# A nanobody against a cyanobacterial DUF1330 protein

Target, a DUF1330 domain-containing protein from Cyanophyceae: MSTIMITVGNLAENGAESLERYAQGVIPLLEQAGVKILGRYQGIEALVGEHPFDLVAVMEFPSLEAMKQFLASDAYGAMIPDRERAFKYLRTFACNTL

Starting nanobody, numbered sequentially: QVQLVESGGGLVQAGGSLRLSCAASGSISSFPSMGWYRQAPGKQRELVAVILFGGLALYADSVEGRSTISSDNAKNTVYLQLSSLKPEDTAVYYCNAKKRPEDNALRYYDYWGQGTQVTVSS

Modelled complex:
């Protein structure tokens, strides 16, 4: 039924302004899609493994289908240029709750 | 409607420090973003530092390591501490806040202060 999205990322050089624009554009879209933002976290350091992440977000979507539709939507698509300028590394993946 | 009043600008020698303040007319804990931009003569306004949703501080690369943005919710004030100032930091510094309109608009309104002059002499 509900599906968890986890996003991890690293900020690009000079990415602060683009990240601000991306966040301000995407948050209202998430709210309109009924997404619950479960947590947003700023990375401190890598404890196991070698890749630290700067930002981590955890969100709950109504379903995997809703998640895919959101990412494929024209409204979200308009935010991709700012996303690409903001992040030098970004991974987003769908999860079930155990 | 949000009113923002900056203070703390002035003339300072290179290598010096300044603390800018931005007092808001309402609770700053309700703003998705508050921060500082600057504009030097003949240049476009550029981001200096911003606090995003829940306390994430972001800095322009040109001031990273020389600046700290912070907030005091009890005083409805956002601060920008600038250190190791250089002549190229000379600009008018503007406080900015973003607020979502009550009518569910997809975009935030930007509110701007009138600006405070920072002049760094060599």
């Amino acid at each position: 039924m509900s599906t968890i999205m986890i996003t991890v990322g690293n900020l690009a050089e000079n990415g602060a302004e683009s990240l601000e624009r991306y966040a301000q554009g995407v948050i209202p879209l998430l709210e309109q899609a009924g997404v619950k933002i479960l947590g947003r976290y700023q990375g401190i350091e890598a404890l196991v493994g070698e890749h630290p992440f700067d930002l981590v977000a955890v969100m709950e979507f109504p379903s995997l289908e809703a998640m895919k539709q959101f990412l494929a939507s024209d409204a979200y698509g308009a935010m991709i240029p700012d996303r690409e300028r903001a992040f030098k590394y970004l991974r987003t993946f769908a999860c079930n709750t155990l | 409607q949000v009113q923002l009043v900056e203070s703390g600008g002035g003339l300072v020698q290179a290598g010096g420090s300044l603390r800018l303040s931005c007092a808001a007319s309402g609770s700053i804990s309700s703003f998705p973003s508050m921060g500082w931009y600057r504009q030097a003569p003949g240049k476009q306004r550029e981001l200096v530092a911003v606090i995003l949703f829940g306390g994430l501080a972001l800095y322009a690369d040109s001031v990273e390591g020389r600046s700290t943005i912070s907030s005091d919710n009890a005083k409805n004030t956002v601060y920008l501490q600038l250190s190791s100032l250089k002549p190229e930091d000379t600009a008018v510094y503007y406080c900015n806040a973003k607020k979502r309109p009550e009518d569910n608009a997809l975009r935030y309104y930007d509110y701007w202060g009138q600006g405070t002059q920072v002049t760094v002499s060599s």

The target site combined a helical stretch from Ala16 to Gln32, strand residues Leu11, Arg40, Gln42 and Leu55, and loop residues Glu13 and Asn14. All structures and binding effects were computed, not measured, and may be mistaken. Each mutant was built on and compared with the incumbent, the best design up to that point. Residues below belong to the nanobody unless marked as the target's.

## CDR contacts along the helical stretch

The CDR2 mutant Leu58 to Tyr was predicted to lower affinity. Leucine had packed against target Leu19, and the mutant could not be placed reliably. A rigid phenol ring may have been too bulky there.

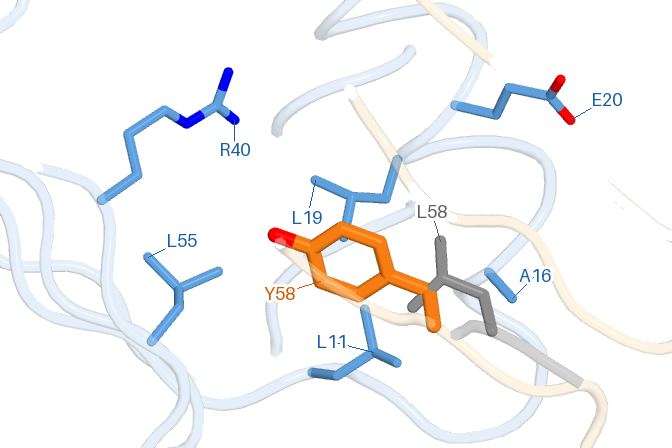
Leu58 to Tyr near target Ala16 and Leu19, with the old side chain gray, the new one orange and target residues blue. Here and below, any dashes link polar atoms that lie close in one sampled model; a bond that most other predictions lack is treated as absent in the text.

Ser33 to His, Leu58 to Phe, Leu106 to Tyr and Tyr108 to Gln together yielded a looser binder in the model. The original residues had hydrogen-bonded to target Glu20 and packed on target Leu19, Gln32 and Gln24, respectively. No dependable pose emerged, and no single change could be blamed.

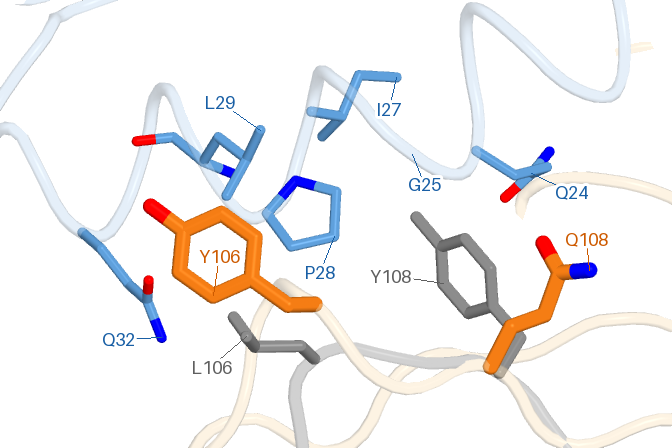
Leu106 to Tyr and Tyr108 to Gln near target Gln24, Pro28 and Gln32, overlaid on the incumbent's pose.

Arg100 to Gln, in CDR3, weakened predicted affinity. Arginine had packed on target Pro28 and formed a salt bridge with target Glu31. Neutral glutamine cannot supply that charge pairing, which may explain why the binding mode became uncertain.

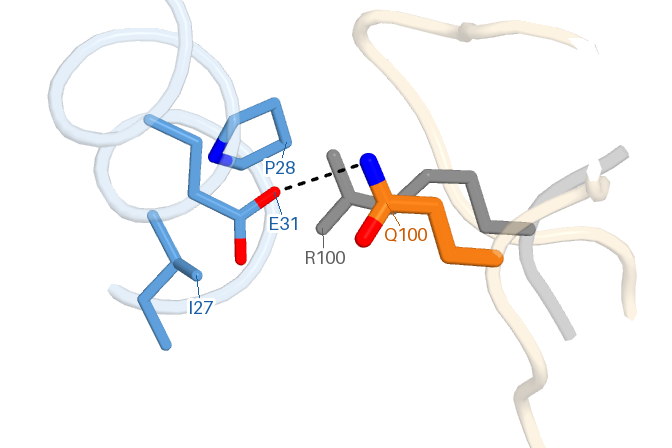
Arg100 to Gln beside target Pro28 and Glu31.

A mutant combining Arg100 to Leu, Leu106 to Ile and Tyr108 to Lys was computed to lower affinity. It again removed the charge facing target Glu31, also altered the residues against target Gln32 and Gln24, and had no settled pose.

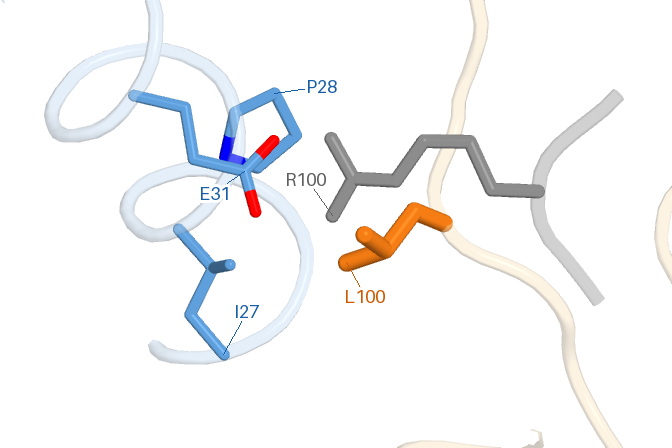
Arg100 to Leu beside target Ile27, Pro28 and Glu31.

Applying Leu52 to Val, Phe53 to Arg, Arg100 to Ser and Tyr108 to Arg gave a looser predicted binder. Leu52 had lain against target Glu20, and Phe53 against target Ile27 and Arg40. Placement was unreliable, perhaps because Arg53 brought a like charge toward target Arg40 while Ser100 gave up the salt bridge.

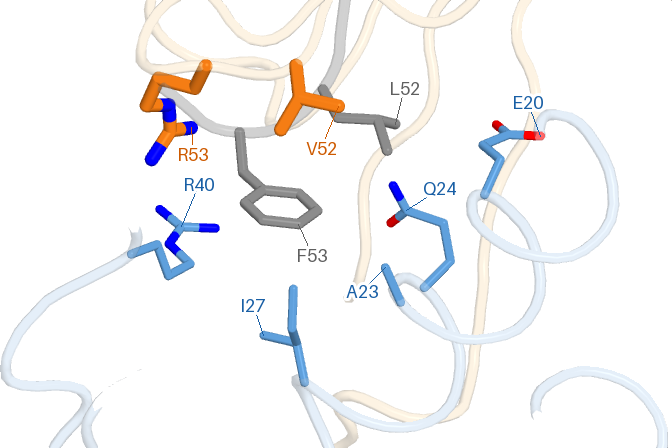
Leu52 to Val and Phe53 to Arg near target Glu20, Ile27 and Arg40, overlaid on the incumbent's pose.

Met34 to Ile, Gly55 to Arg, Glu102 to Pro and Tyr108 to Phe together improved predicted affinity, and all were carried forward. Positions 34, 55 and 102 made no lasting target contact before or after. Tyr108 had packed on target Gln24, whereas Phe108 also reached target Ile27 and Pro28. A ring without the hydroxyl may suit that nonpolar patch, although this change was not isolated.

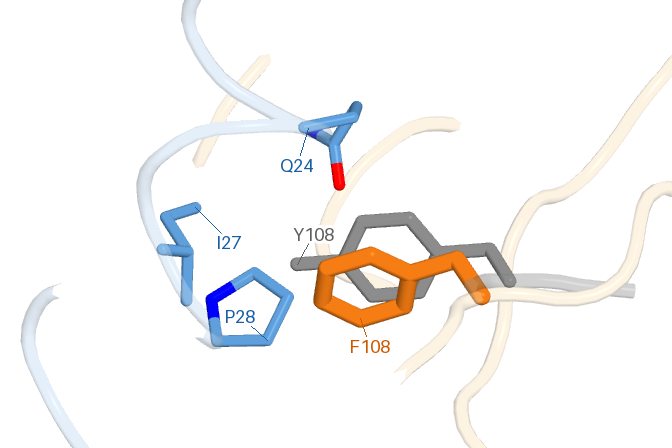
Tyr108 to Phe against target Gln24, Ile27 and Pro28.

## The strand contact and CDR1

The mutant Leu56 to Gln was predicted to reduce affinity. Leucine had rested on target Leu55, and the mutant's position was poorly defined. A polar amide was probably a poor partner for that hydrophobic side chain.

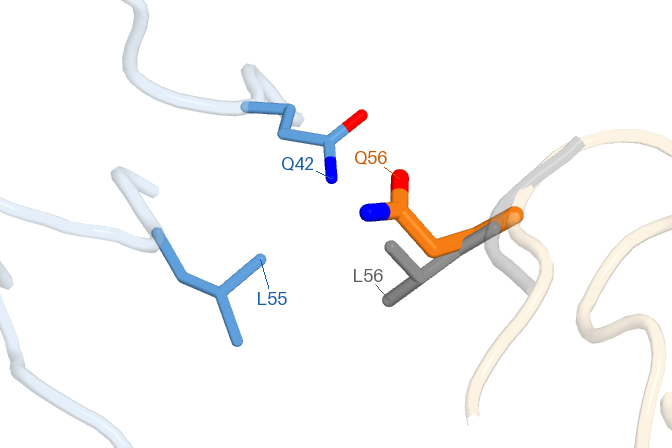
Leu56 to Gln near target Gln42 and Leu55, overlaid on the incumbent's pose.

Pro32 to Leu, in CDR1, yielded a much tighter binder in the model and became the incumbent. Proline had only grazed target Gln24, whereas leucine packed against it. Target Gln24 also gained a hydrogen bond with Asp110 and a backbone hydrogen bond with Phe108, while Leu52 shifted from target Glu20 to Ala23. Leucine's longer reach, or release of proline's backbone constraint, may have let the neighboring loops seat better.

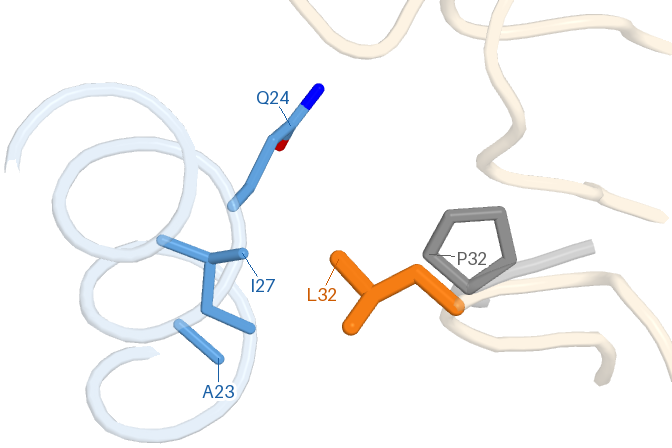
Pro32 to Leu beside target Ala23, Gln24 and Ile27.

## CDR2 and the surroundings of target Glu20

Phe53 to Tyr, Leu56 to Ile, Leu58 to Met and Phe108 to Trp together sharply weakened predicted affinity. The old residues had covered much of the site, including target Leu19, Ala23, Ile27, Pro28 and Leu55. Although the replacements were chemically similar, no credible pose remained, suggesting that shape mattered as well as hydrophobicity.

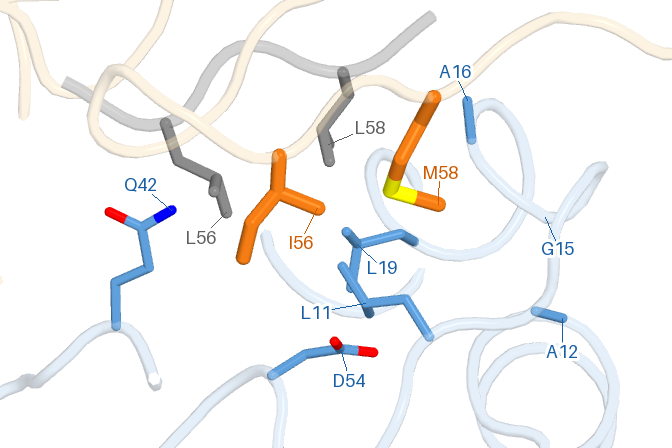
Leu58 to Met and Leu56 to Ile near target Leu11, Ala16, Leu19 and Gln42.

The mutant Leu58 to Ala was computed to lower affinity greatly. Alanine touched target Ala16 in place of Leu19. Leu52 slipped from target Ala23 back to Glu20, Val50 lost its packing on target Glu20, and a backbone hydrogen bond between Leu47 and target Glu17 disappeared. Leu56 gained contact with target Leu11, evidently without compensating. Since tyrosine had also fared poorly, position 58 appeared to need a side chain of intermediate size.

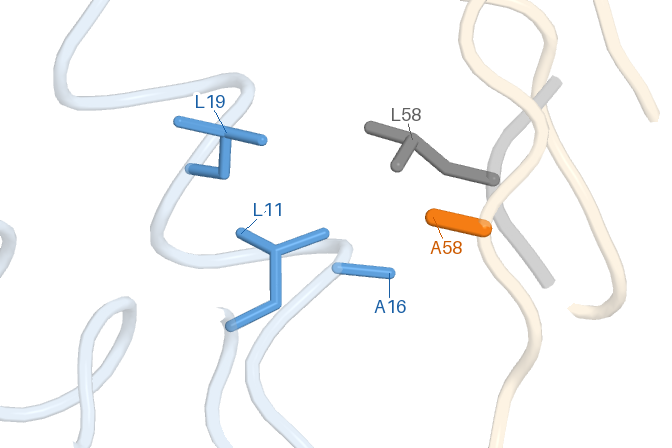
Leu58 to Ala near target Leu11, Ala16 and Leu19.

Applying Leu52 to Tyr, Phe53 to Gln and Leu58 to Val gave a far looser predicted binder, with no reliable placement. The original residues had formed a hydrophobic surface over target Leu19, Ala23 and Ile27, which a larger, a more polar and a shorter side chain probably could not reproduce.

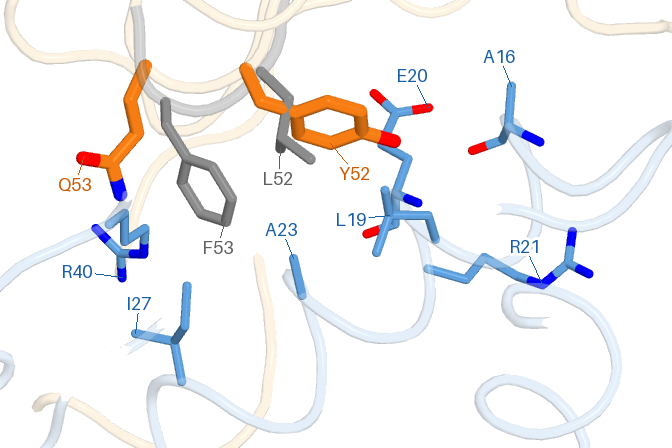
Leu52 to Tyr and Phe53 to Gln near target Leu19, Ala23, Ile27 and Arg40, overlaid on the incumbent's pose.

Ser33 to Glu, Leu58 to Gly, Tyr59 to Phe and Asp110 to Glu greatly weakened predicted affinity and left the pose unresolved. Ser33 had hydrogen-bonded to target Glu20, which a glutamate would likely repel, and glycine removed the side chain against target Leu19. Asp110 had hydrogen-bonded to target Gln24, while Tyr59 had only brushed target Ala16.

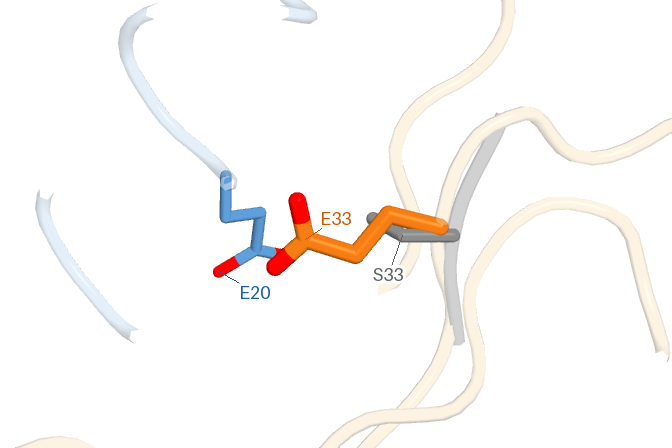
Ser33 to Glu beside target Glu20, overlaid on the incumbent's pose.

A mutant carrying Val50 to His, Phe53 to Tyr and Lys98 to Glu was predicted to lower affinity severely. Val50 had packed on target Glu20, Lys98 had formed a salt bridge with it, and Phe53 had covered target Ala23, Ile27 and Arg40. No convincing complex emerged. Charge reversal was a plausible cause, though it was not tested alone.

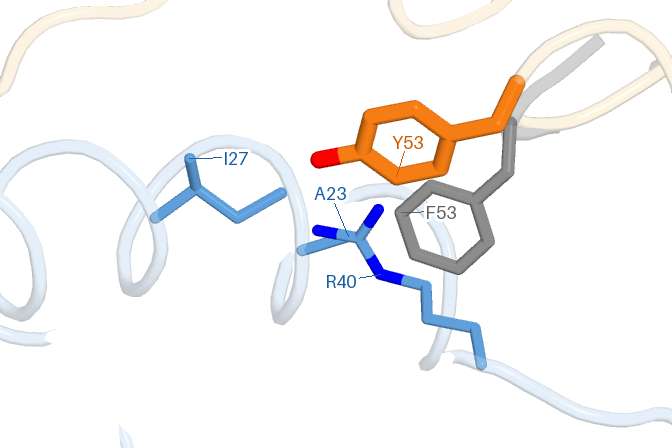
Phe53 to Tyr near target Ala23, Ile27 and Arg40, overlaid on the incumbent's pose.

## The rim and the packing residues

Ala57 to Lys, Ala105 to Lys and Tyr109 to Asp yielded a tighter binder in the model, and all were kept. None of these positions had held a steady target contact. Afterward, Lys105 lightly touched target Glu31, Asp109 grazed target Gln24, and Lys57 remained out of steady contact. Lysine near an acidic residue may have helped, but such marginal contacts did not explain the gain.

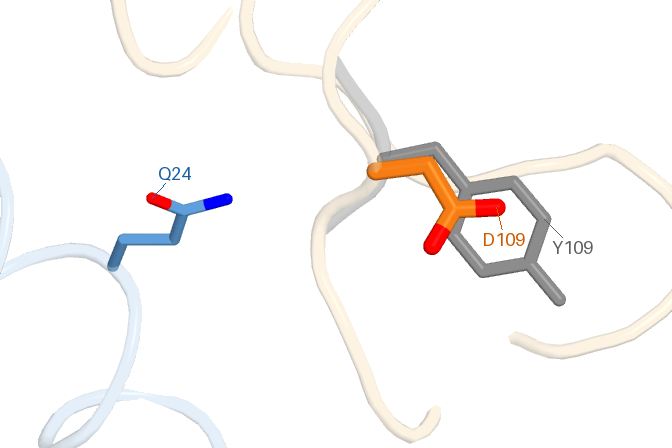
Tyr109 to Asp near target Gln24.

Leu32 to Phe, Leu56 to Tyr, Arg100 to His and Leu106 to Trp markedly weakened predicted affinity, leaving the binding mode uncertain. Large rings replaced leucines that had packed on target Gln24, lain against target Gln42 and Leu55, and skimmed target Pro28 and Gln32. Histidine, mostly uncharged, was also unlikely to maintain the salt bridge to target Glu31.

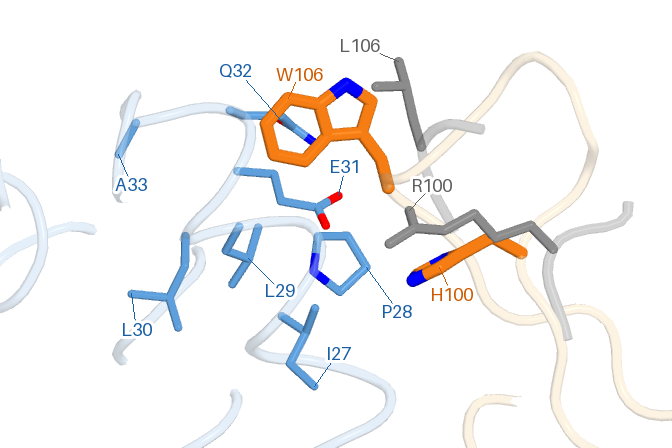
Leu106 to Trp and Arg100 to His near target Pro28, Glu31 and Gln32, overlaid on the incumbent's pose.

The mutant with Phe53 to Thr, Leu56 to Phe, Leu106 to Asn and Asp110 to Leu was computed to lower affinity greatly and lacked a trustworthy pose. It removed the ring against target Ile27 and Arg40, added bulk at target Leu55, and eliminated the carboxylate bonded to target Gln24. Leu106 had been only marginally engaged.

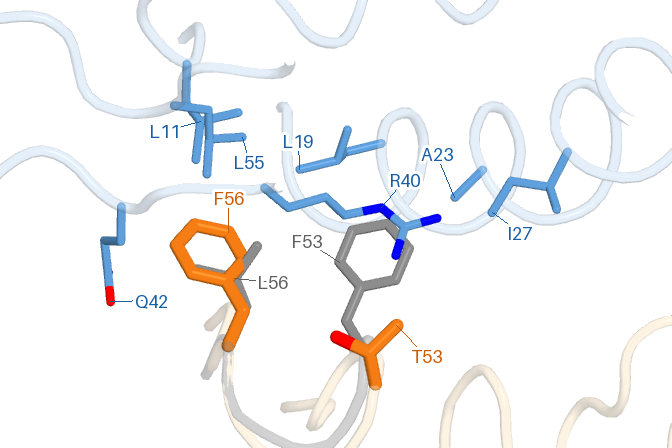
Phe53 to Thr and Leu56 to Phe near target Ile27, Arg40 and Leu55, overlaid on the incumbent's pose.

Leu58 to Arg gave a far looser predicted binder that could not be positioned with confidence. Leucine had packed on target Ala16 and Leu19, a nonpolar surface presumably ill suited to a long, charged side chain.

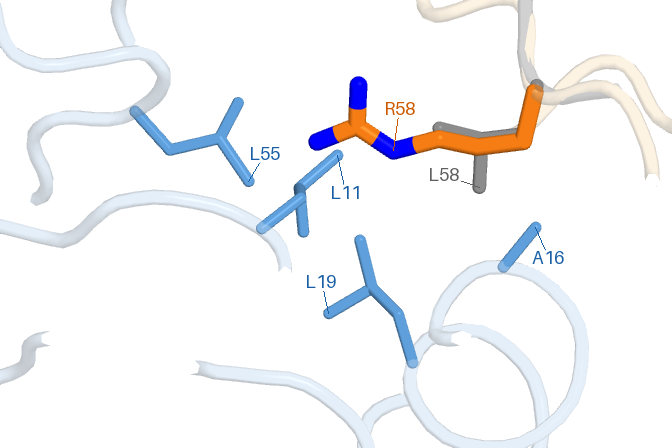
Leu58 to Arg near target Ala16 and Leu19, overlaid on the incumbent's pose.

## The resulting interface

The best design carried Leu32, Ile34, Arg55, Lys57, Pro102, Lys105, Phe108 and Asp109. It had a confidently modelled interface and was predicted to bind far better than the start.

Its sequence: QVQLVESGGGLVQAGGSLRLSCAASGSISSFLSIGWYRQAPGKQRELVAVILFGRLKLYADSVEGRSTISSDNAKNTVYLQLSSLKPEDTAVYYCNAKKRPPDNKLRFDDYWGQGTQVTVSS

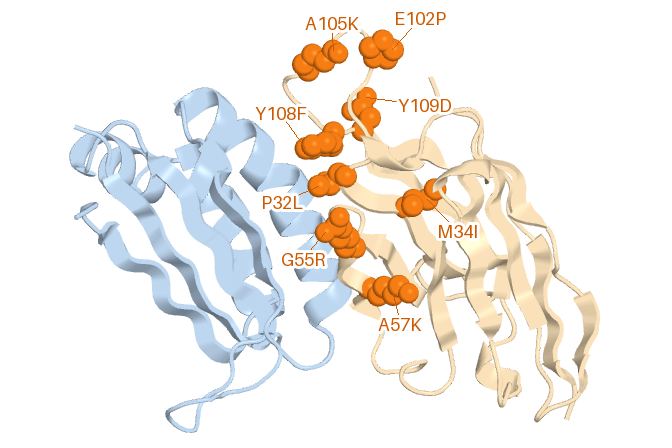
The final complex, with the target pale blue, the nanobody pale orange and side chains that differ from the start as orange spheres.

The predictions favored a close-fitting hydrophobic CDR2, with Leu58 on target Ala16 and Leu19, Leu56 on target Gln42 and Leu55, and Leu52 and Phe53 across target Leu19, Ala23, Ile27 and Arg40. They also favored enclosing target Gln24 with Leu32, Phe108 and a hydrogen bond from Asp110. The target's acidic residues were met by positive charges and hydrogen-bond donors: Lys98, Ser33 and framework Tyr37 at target Glu20, and Arg100 at target Glu31.

Single changes supported leucine at positions 32, 56 and 58 and arginine at 100, while the other preferences rested on combined changes or modelled contacts. The predictions argued against shrinking, enlarging or charging position 58, making position 56 polar, or neutralizing position 100, and less directly against placing acidic side chains opposite target Glu20.